Biochemist: How does a binder grip a site made mostly of loops, where small hydrophobic side chains lie among charged and polar ones? That is the problem posed by this DUF4945 domain-containing protein from Bacteroides.

The target sequence is: MLLAVLSLSSCYDRSVLDDKGLNYFMPIAENVQYTQDNATVTLTWKIPTEVPEEFIRPIAVQIQVVENDIYRDRITLVNEETSHAFTIDPAKKYRYIVKLVGTFTGDAQETGRTSSVTSKGVIIKIE

The starting nanobody, numbered sequentially like the target, is: QVQLQESGGGLVQTGGSLRLSCKASGRHRNWFWYAWSRQAPGKQREFVASIGTDQQKLYYSGSVKGRFTVSRDNAKETVYLQMNDLKPEDSAVYYCAAFAYQMNASMQKREEYWGRGTQVTVSS

Folding the sequences together gives this model.
């Protein structure tokens, strides 16, 4: 009964349950940092070399863009990139949420599970 | 249309070697990544190895690192898996994959193609 009340927490976006109730976790991006040169913000990160063997490489990177506390955009990088540059409005406040996306090997239609698992977000605020 | 065909599987004794090949045929010529996965009976398919376009991005699962080597020949659109020091736990159907992307999109779409598999059986 209470399970339906708790299903919408943002803390659960990094895992998925399969038909058997098993959780799969995607590790987070490592060493998330930024540099800034005027209106150009460059994020950098590392992708773990050790991920669960159910996921294929390349690992995708998803970056959510928050501008003045409002979600503005989401980009996806699919070639295991370790950096990305954004142009910002210096009069606004920005934070980025970096997530890794693991894709299962095999056909999701055959297993009945979702095709991917998204990691917990690593938040980086531009100060 | 794209077809991937694995070859080189078979029966081998513990400690032996096999070399798998997978040719990607079709009109796609700019494969960014190739990968190998495997599936043993009663287990989920698991990642084995992958190799990127420039061959500087090479990945291996922990269970095969040091024993398996992935390589590619771009002119032949072929990926290889050299398997050395084979163990009974390496017995599985091995699948190859090839990936293509649109690099200029802000939300990149990944097209992936899988082969039909080749059986590797390692006897004790």
């Amino acid at each position: 009964m209470l399970l339906a009340v708790l299903s919408l927490s943002s803390c659960y976006d990094r895992s998925v349950l399969d038909d058997k109730g098993l959780n799969y976790f995607m590790p987070i991006a490592e060493n998330v940092q930024y540099t800034q040169d005027n209106a150009t913000v460059t994020l950098t990160w590392k992708i773990p070399t050790e991920v669960p063997e159910e996921f294929i490489r390349p690992i995708a990177v998803q970056i959510q863009v928050v501008e003045n506390d409002i979600y503005r955009d989401r980009i996806t990088l699919v070639n295991e990139e370790t950096s990305h540059a954004f142009t910002i409005d210096p009069a606004k406040k920005y934070r980025y949420i970096v997530k890794l996306v693991g894709t299962f090997t095999g056909d999701a239609q055959e297993t009945g599970r979702t095709s991917s698992v998204t990691s917990k977000g690593v938040i980086i605020k531009i100060e | 249309q794209v077809q991937l065909q694995e070859s080189g599987g078979g029966l081998v004794q513990t400690g032996g070697s096999l070399r798998l090949s997978c040719k990607a045929s079709g009109r796609h010529r700019n494969w960014f990544w190739y990968a190998w996965s495997r599936q043993a009976p009663g287990k989920q398919r698991e990642f084995v190895a992958s190799i990127g376009t420039d061959q500087q991005k090479l990945y291996y699962s922990g269970s095969v690192k040091g024993r398996f080597t992935v390589s590619r020949d771009n002119a032949k659109e072929t990926v290889y898996l050299q398997m050395n020091d084979l163990k009974p736990e390496d017995s599985a159907v091995y699948y190859c994959a090839a990936f293509a992307y649109q690099m200029n999109a802000s939300m990149q779409k990944r097209e992936e193609y899988w082969g039909r598999g080749t059986q590797v059986t390692v006897s004790s």

Structural biologist: Every structure and outcome here is a prediction, untested by experiment. Initially, the binder's framework residues F47 and W114 rest on target I56, while its CDR loops reach target residues including P58, V78, E80 and T103. Each mutant is built on and compared with the template, the best design so far.

Biochemist: Is the S106Y, Q108D mutant a poorer binder than the template?

Structural biologist: No, it is predicted to be about equivalent. In CDR3, S106 has no lasting contact, and tyrosine only grazes target D73 and R74. Q108 brushes target T76, whereas aspartate hydrogen-bonds to target Q62 and forms a salt bridge with R74. Binder Y59 gains a hydrogen bond to the backbone of target N79 but loses one to E80, and binder W33 loses its bond to N79. Gains and losses may cancel. Neither change is kept.

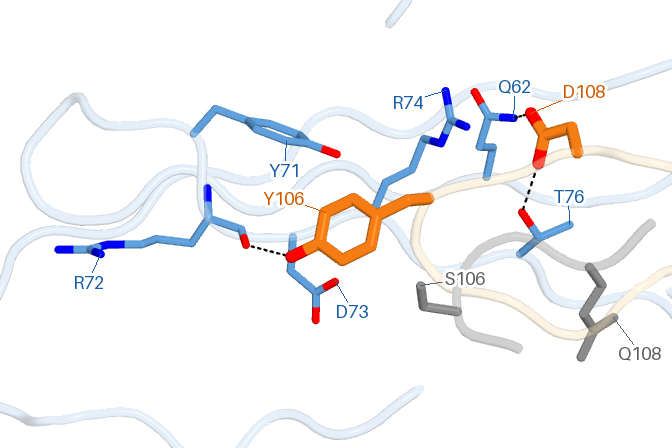
S106Y and Q108D, with old side chains gray, new ones orange, and target residues, including Q62, D73, R74 and T76, blue. These views use one predicted model apiece and draw its polar contacts as dashes; the discussion ignores those that don't recur across predictions.

Biochemist: Does M107Y improve binding?

Structural biologist: No, modelled binding is about the same, so the template stays. This CDR3 methionine skims target R74, and tyrosine skims T76 instead. Probably neither buries enough surface to matter.

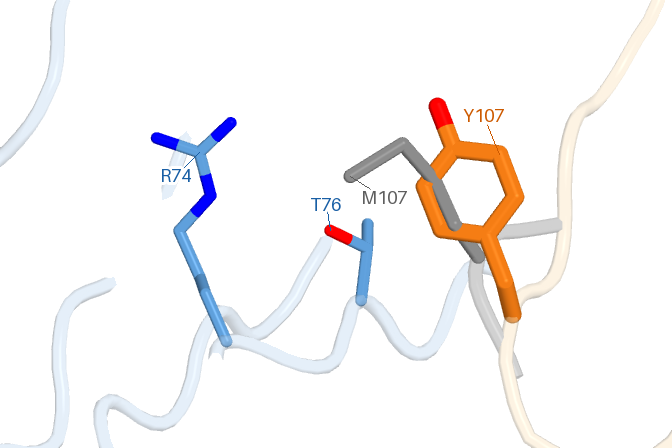
M107Y with target R74 and T76.

Biochemist: Verdict on Y59G?

Structural biologist: Detrimental, by prediction. This CDR2 tyrosine lies against target R57 and E80 and hydrogen-bonds to E80. Glycine has no side chain to do either job, a likely cause. The mutant cannot be placed reliably on the target, so its own contacts are unknown.

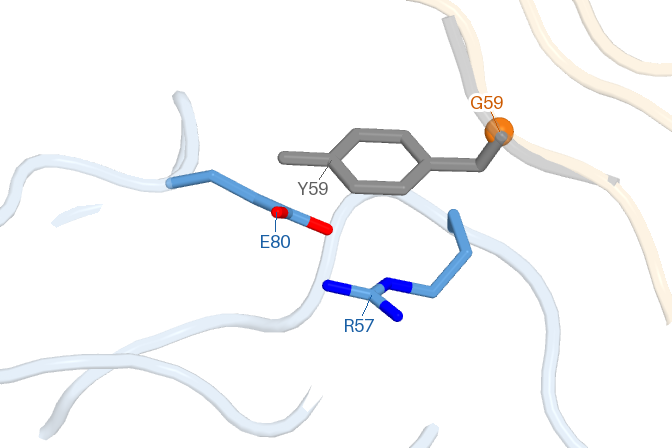
Y59G with target R57 and E80.

Biochemist: Which direction does binding move with Y59Q plus R110W?

Structural biologist: Downward in the model, with no dependable binding geometry. The binder gives up both the Y59 ring and the CDR3 arginine that touches and hydrogen-bonds to target T103. Either loss could be responsible.

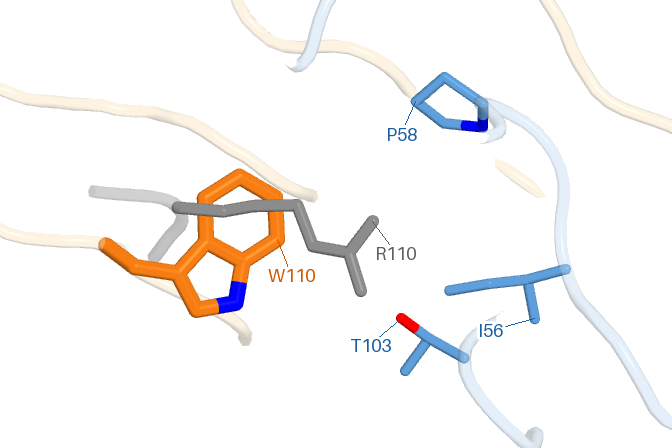
R110W with target I56, P58 and T103.

Biochemist: Is R110Y alone worse at binding than the template?

Structural biologist: Yes, it is predicted to be worse, and its placement is uncertain. Arginine reaches target T103 with a long, flexible chain tipped with hydrogen-bond donors. A rigid tyrosine may be unable to put its hydroxyl in the same spot.

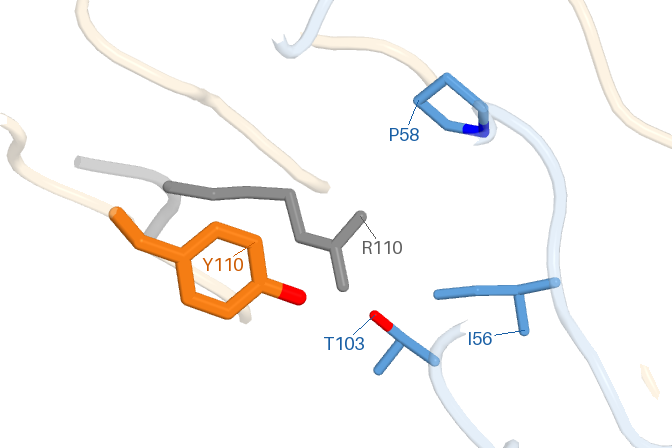
R110Y with target I56, P58 and T103.

Biochemist: Do Y59L and S106N together make a poorer binder?

Structural biologist: Yes, a poorer one is expected, with no trustworthy structure of the complex. Leucine is hydrophobic but cannot reproduce tyrosine's hydrogen bond to target E80. Binder S106 has no stable contact to lose, so I suspect Y59L, though the changes are not separated.

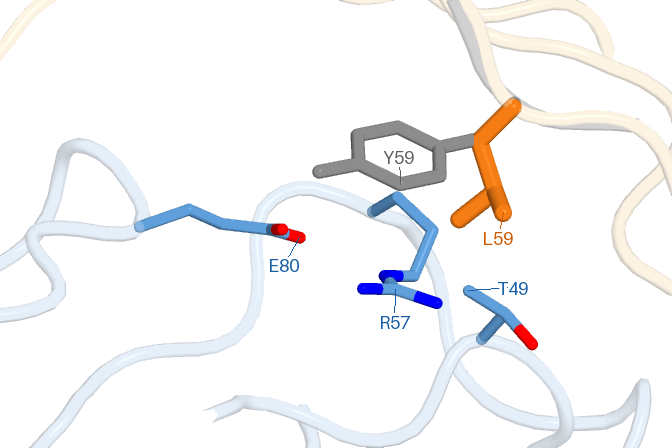
Y59L with target T49, R57 and E80.

Biochemist: Is Y59G combined with R110K an improvement?

Structural biologist: No, a predicted regression, with the new contacts unresolved. Lysine keeps the positive charge but is shorter than arginine and might miss target T103. Since Y59G is already unfavorable alone, this says little about whether lysine is tolerated.

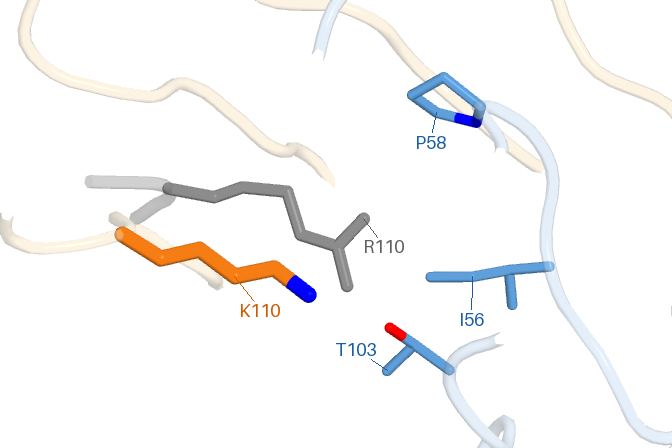
R110K with target I56, P58 and T103.

Biochemist: Your verdict on K57G with Y101I?

Structural biologist: Detrimental to computed binding, and no clear arrangement emerges. In the template, K57 in CDR2 just reaches target N79, and Y101 in CDR3 covers target V78. Isoleucine may fall short of that valine, or glycine may loosen CDR2.

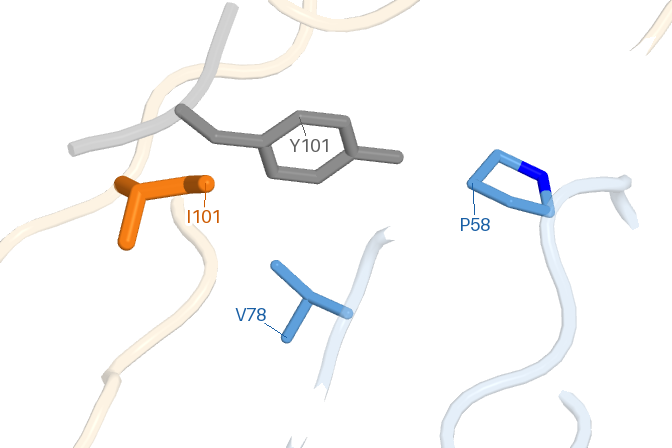
Y101I with target P58 and V78.

Biochemist: Which way does binding go with Y59Q by itself?

Structural biologist: Downward, the prediction says, without a reliable pose. Glutamine can donate a hydrogen bond, yet it does not replace tyrosine against target R57 and E80. Polarity alone seems insufficient.

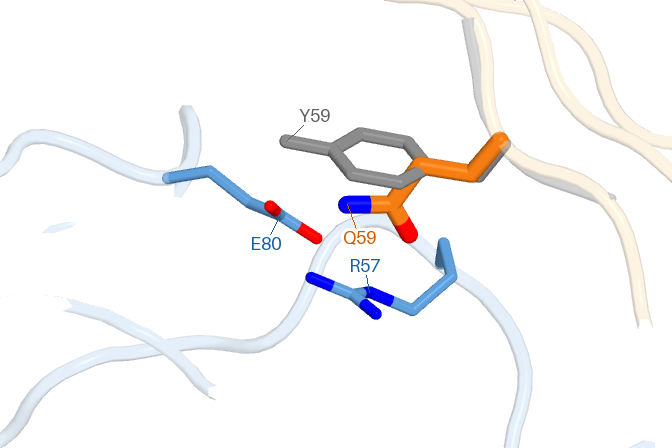
Y59Q with target R57 and E80.

Biochemist: Is S50H worse than the template?

Structural biologist: Yes, modelled binding is worse. This small CDR2 serine makes glancing contact with target R57. A histidine ring might crowd that loop, but the mutant's position is too uncertain to show a clash.

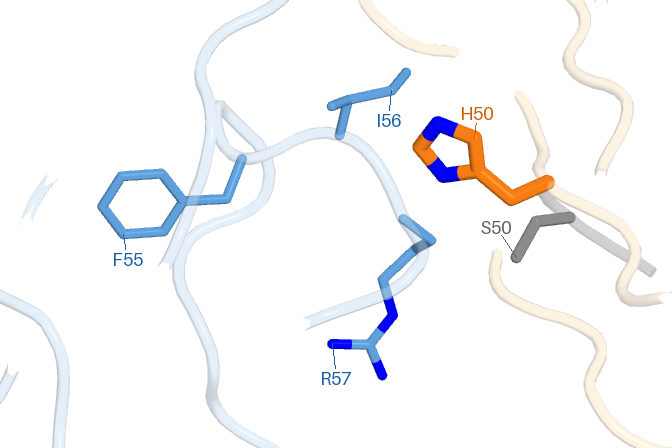
S50H with target F55, I56 and R57.

Biochemist: Is the Y59M mutant a poorer binder?

Structural biologist: Yes, poorer by prediction, with no settled fit. Methionine offers flexible hydrophobic bulk, but fares badly like glycine and glutamine. I infer that target R57 and E80 suit tyrosine's combination of a flat ring for packing and a hydroxyl for hydrogen bonding. The starting design is still the template.

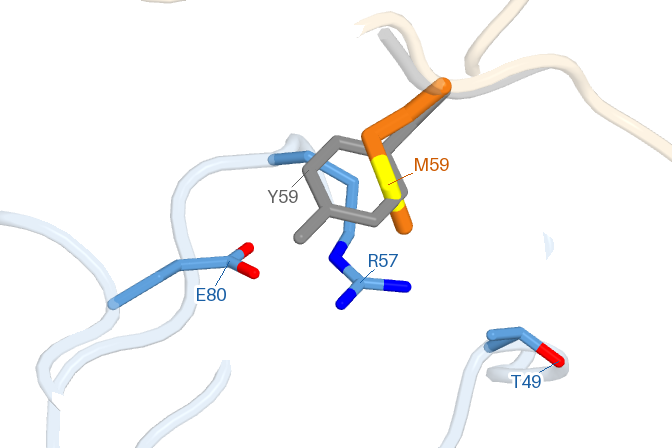
Y59M with target T49, R57 and E80.

Biochemist: Does F32H represent an improvement?

Structural biologist: Yes, a predicted improvement, and it becomes the template. The CDR1 phenylalanine has no persistent contact, whereas histidine settles against target V78. A smaller, more polar ring may better suit a valine that has polar N79 as its neighbor.

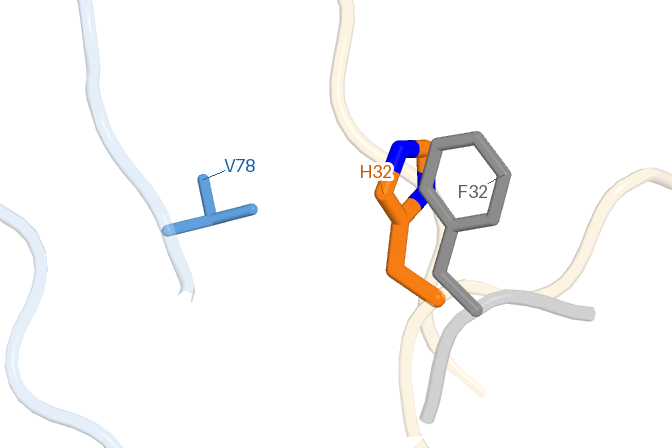
F32H with target V78.

Biochemist: Verdict on R110F?

Structural biologist: Strongly detrimental in the model, and the complex is poorly defined. Phenylalanine has neither arginine's charge nor a side-chain donor for target T103. Together with R110Y, this suggests that an aromatic ring is a poor substitute for arginine's flexible, polar reach.

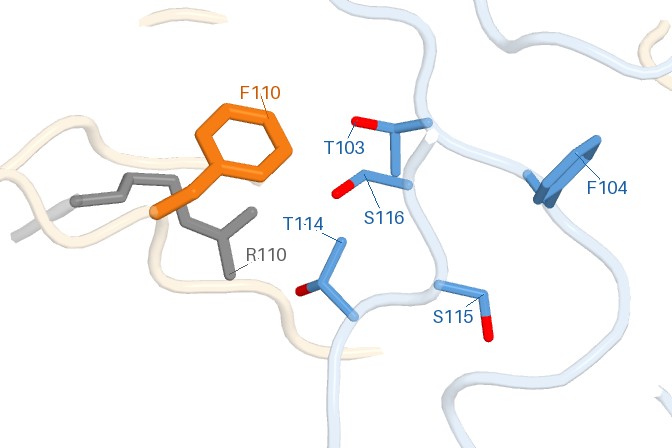
R110F with target T103, F104 and T114.

Biochemist: Where does binding move with W33F plus G52I?

Structural biologist: Sharply upward, as computed, and both join F32H in the template. In CDR1, W33 lies on target P58 and N79, hydrogen-bonding to N79 and the V78 backbone. Phenylalanine gives up those bonds and sits against target I56 and P58. In CDR2, G52 has no consistent contact, but isoleucine covers target P58 and N79.

The binder also shifts: its S61 meets target E53, and its K57 loses a hydrogen bond to the backbone of target N79. The smaller ring may make room for isoleucine, letting both fit around the proline, but neither change is tried alone, so neither gets individual credit.

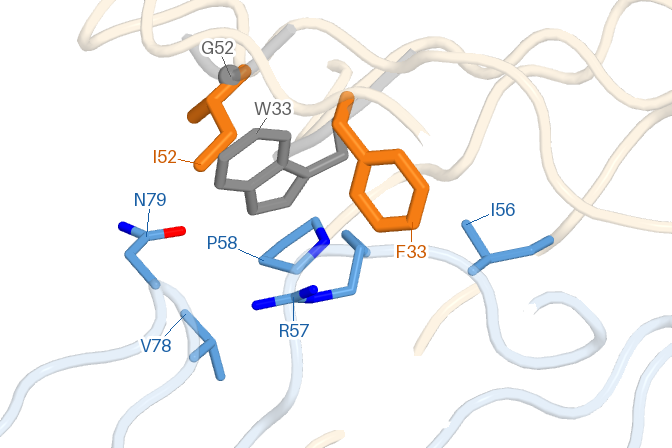
W33F and G52I with target I56, P58, V78 and N79.

Biochemist: Is Q108Y worse at binding than this template?

Structural biologist: Yes, it is expected to be worse, so glutamine stays. Both side chains rest on target T76, so the local contacts do not explain it. Elsewhere, binder E112 comes close to target D107, and repulsion between those acids may contribute.

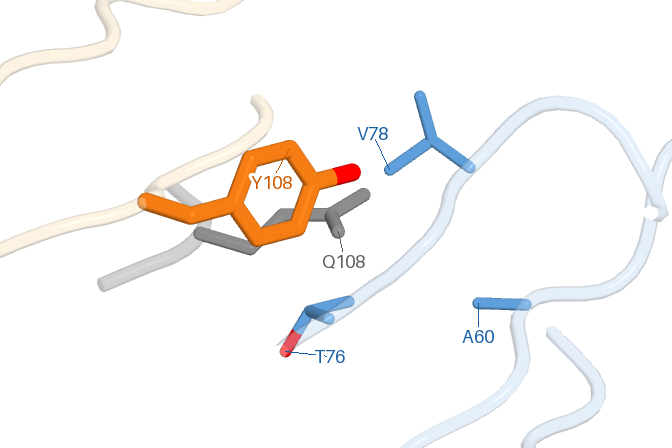
Q108Y with target A60, T76 and V78.

Biochemist: Does A105G make a poorer binder?

Structural biologist: No, a roughly equivalent one by prediction. Neither alanine nor glycine at this CDR3 position holds a contact with the target, so the methyl group probably matters little. The change is not kept.

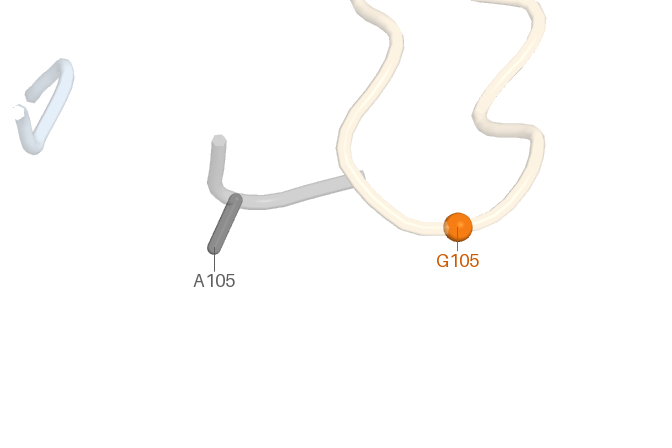
A105G, with no target residue near enough to be drawn.

Biochemist: Which design comes out best overall?

Structural biologist: The one carrying F32H, W33F and G52I. It is predicted to bind far better than the start, with moderate confidence in its interface.

Its sequence is: QVQLQESGGGLVQTGGSLRLSCKASGRHRNWHFYAWSRQAPGKQREFVASIITDQQKLYYSGSVKGRFTVSRDNAKETVYLQMNDLKPEDSAVYYCAAFAYQMNASMQKREEYWGRGTQVTVSS

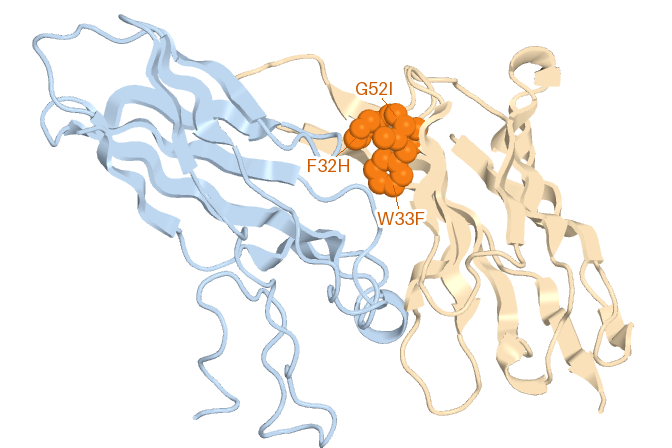
The final complex, with the target pale blue, the binder pale orange and the changed side chains as orange spheres.

Biochemist: So what does this target want from a binder?

Structural biologist: The predictions favor hydrophobic cover for target I56 and P58: binder F33, F47, F99 and W114 meet the isoleucine, while F33, I52 and Y59 meet the proline. Binder H32 and Y101 cover target V78, with the histidine also hydrogen-bonding to target N79.

Polar contacts surround that patch. Binder F47, G62 and S63 hydrogen-bond to target E53, and binder E112 to target T114, though no mutant probes these. The predictions favor arginine at binder 110 for target T103, a small serine at binder 50 for the backbone of target R57, and tyrosine at binder 59. That tyrosine ends up bonded to the backbone of target N79 while still lying against R57 and E80, so its packing may matter more than a particular hydrogen-bond partner.

They disfavor losing that ring, putting aromatics at binder 110, histidine at 50 or tyrosine at 108. The changes tried at binder 105 to 107 bring no predicted gain, and even a new salt bridge may add nothing when other bonds are lost.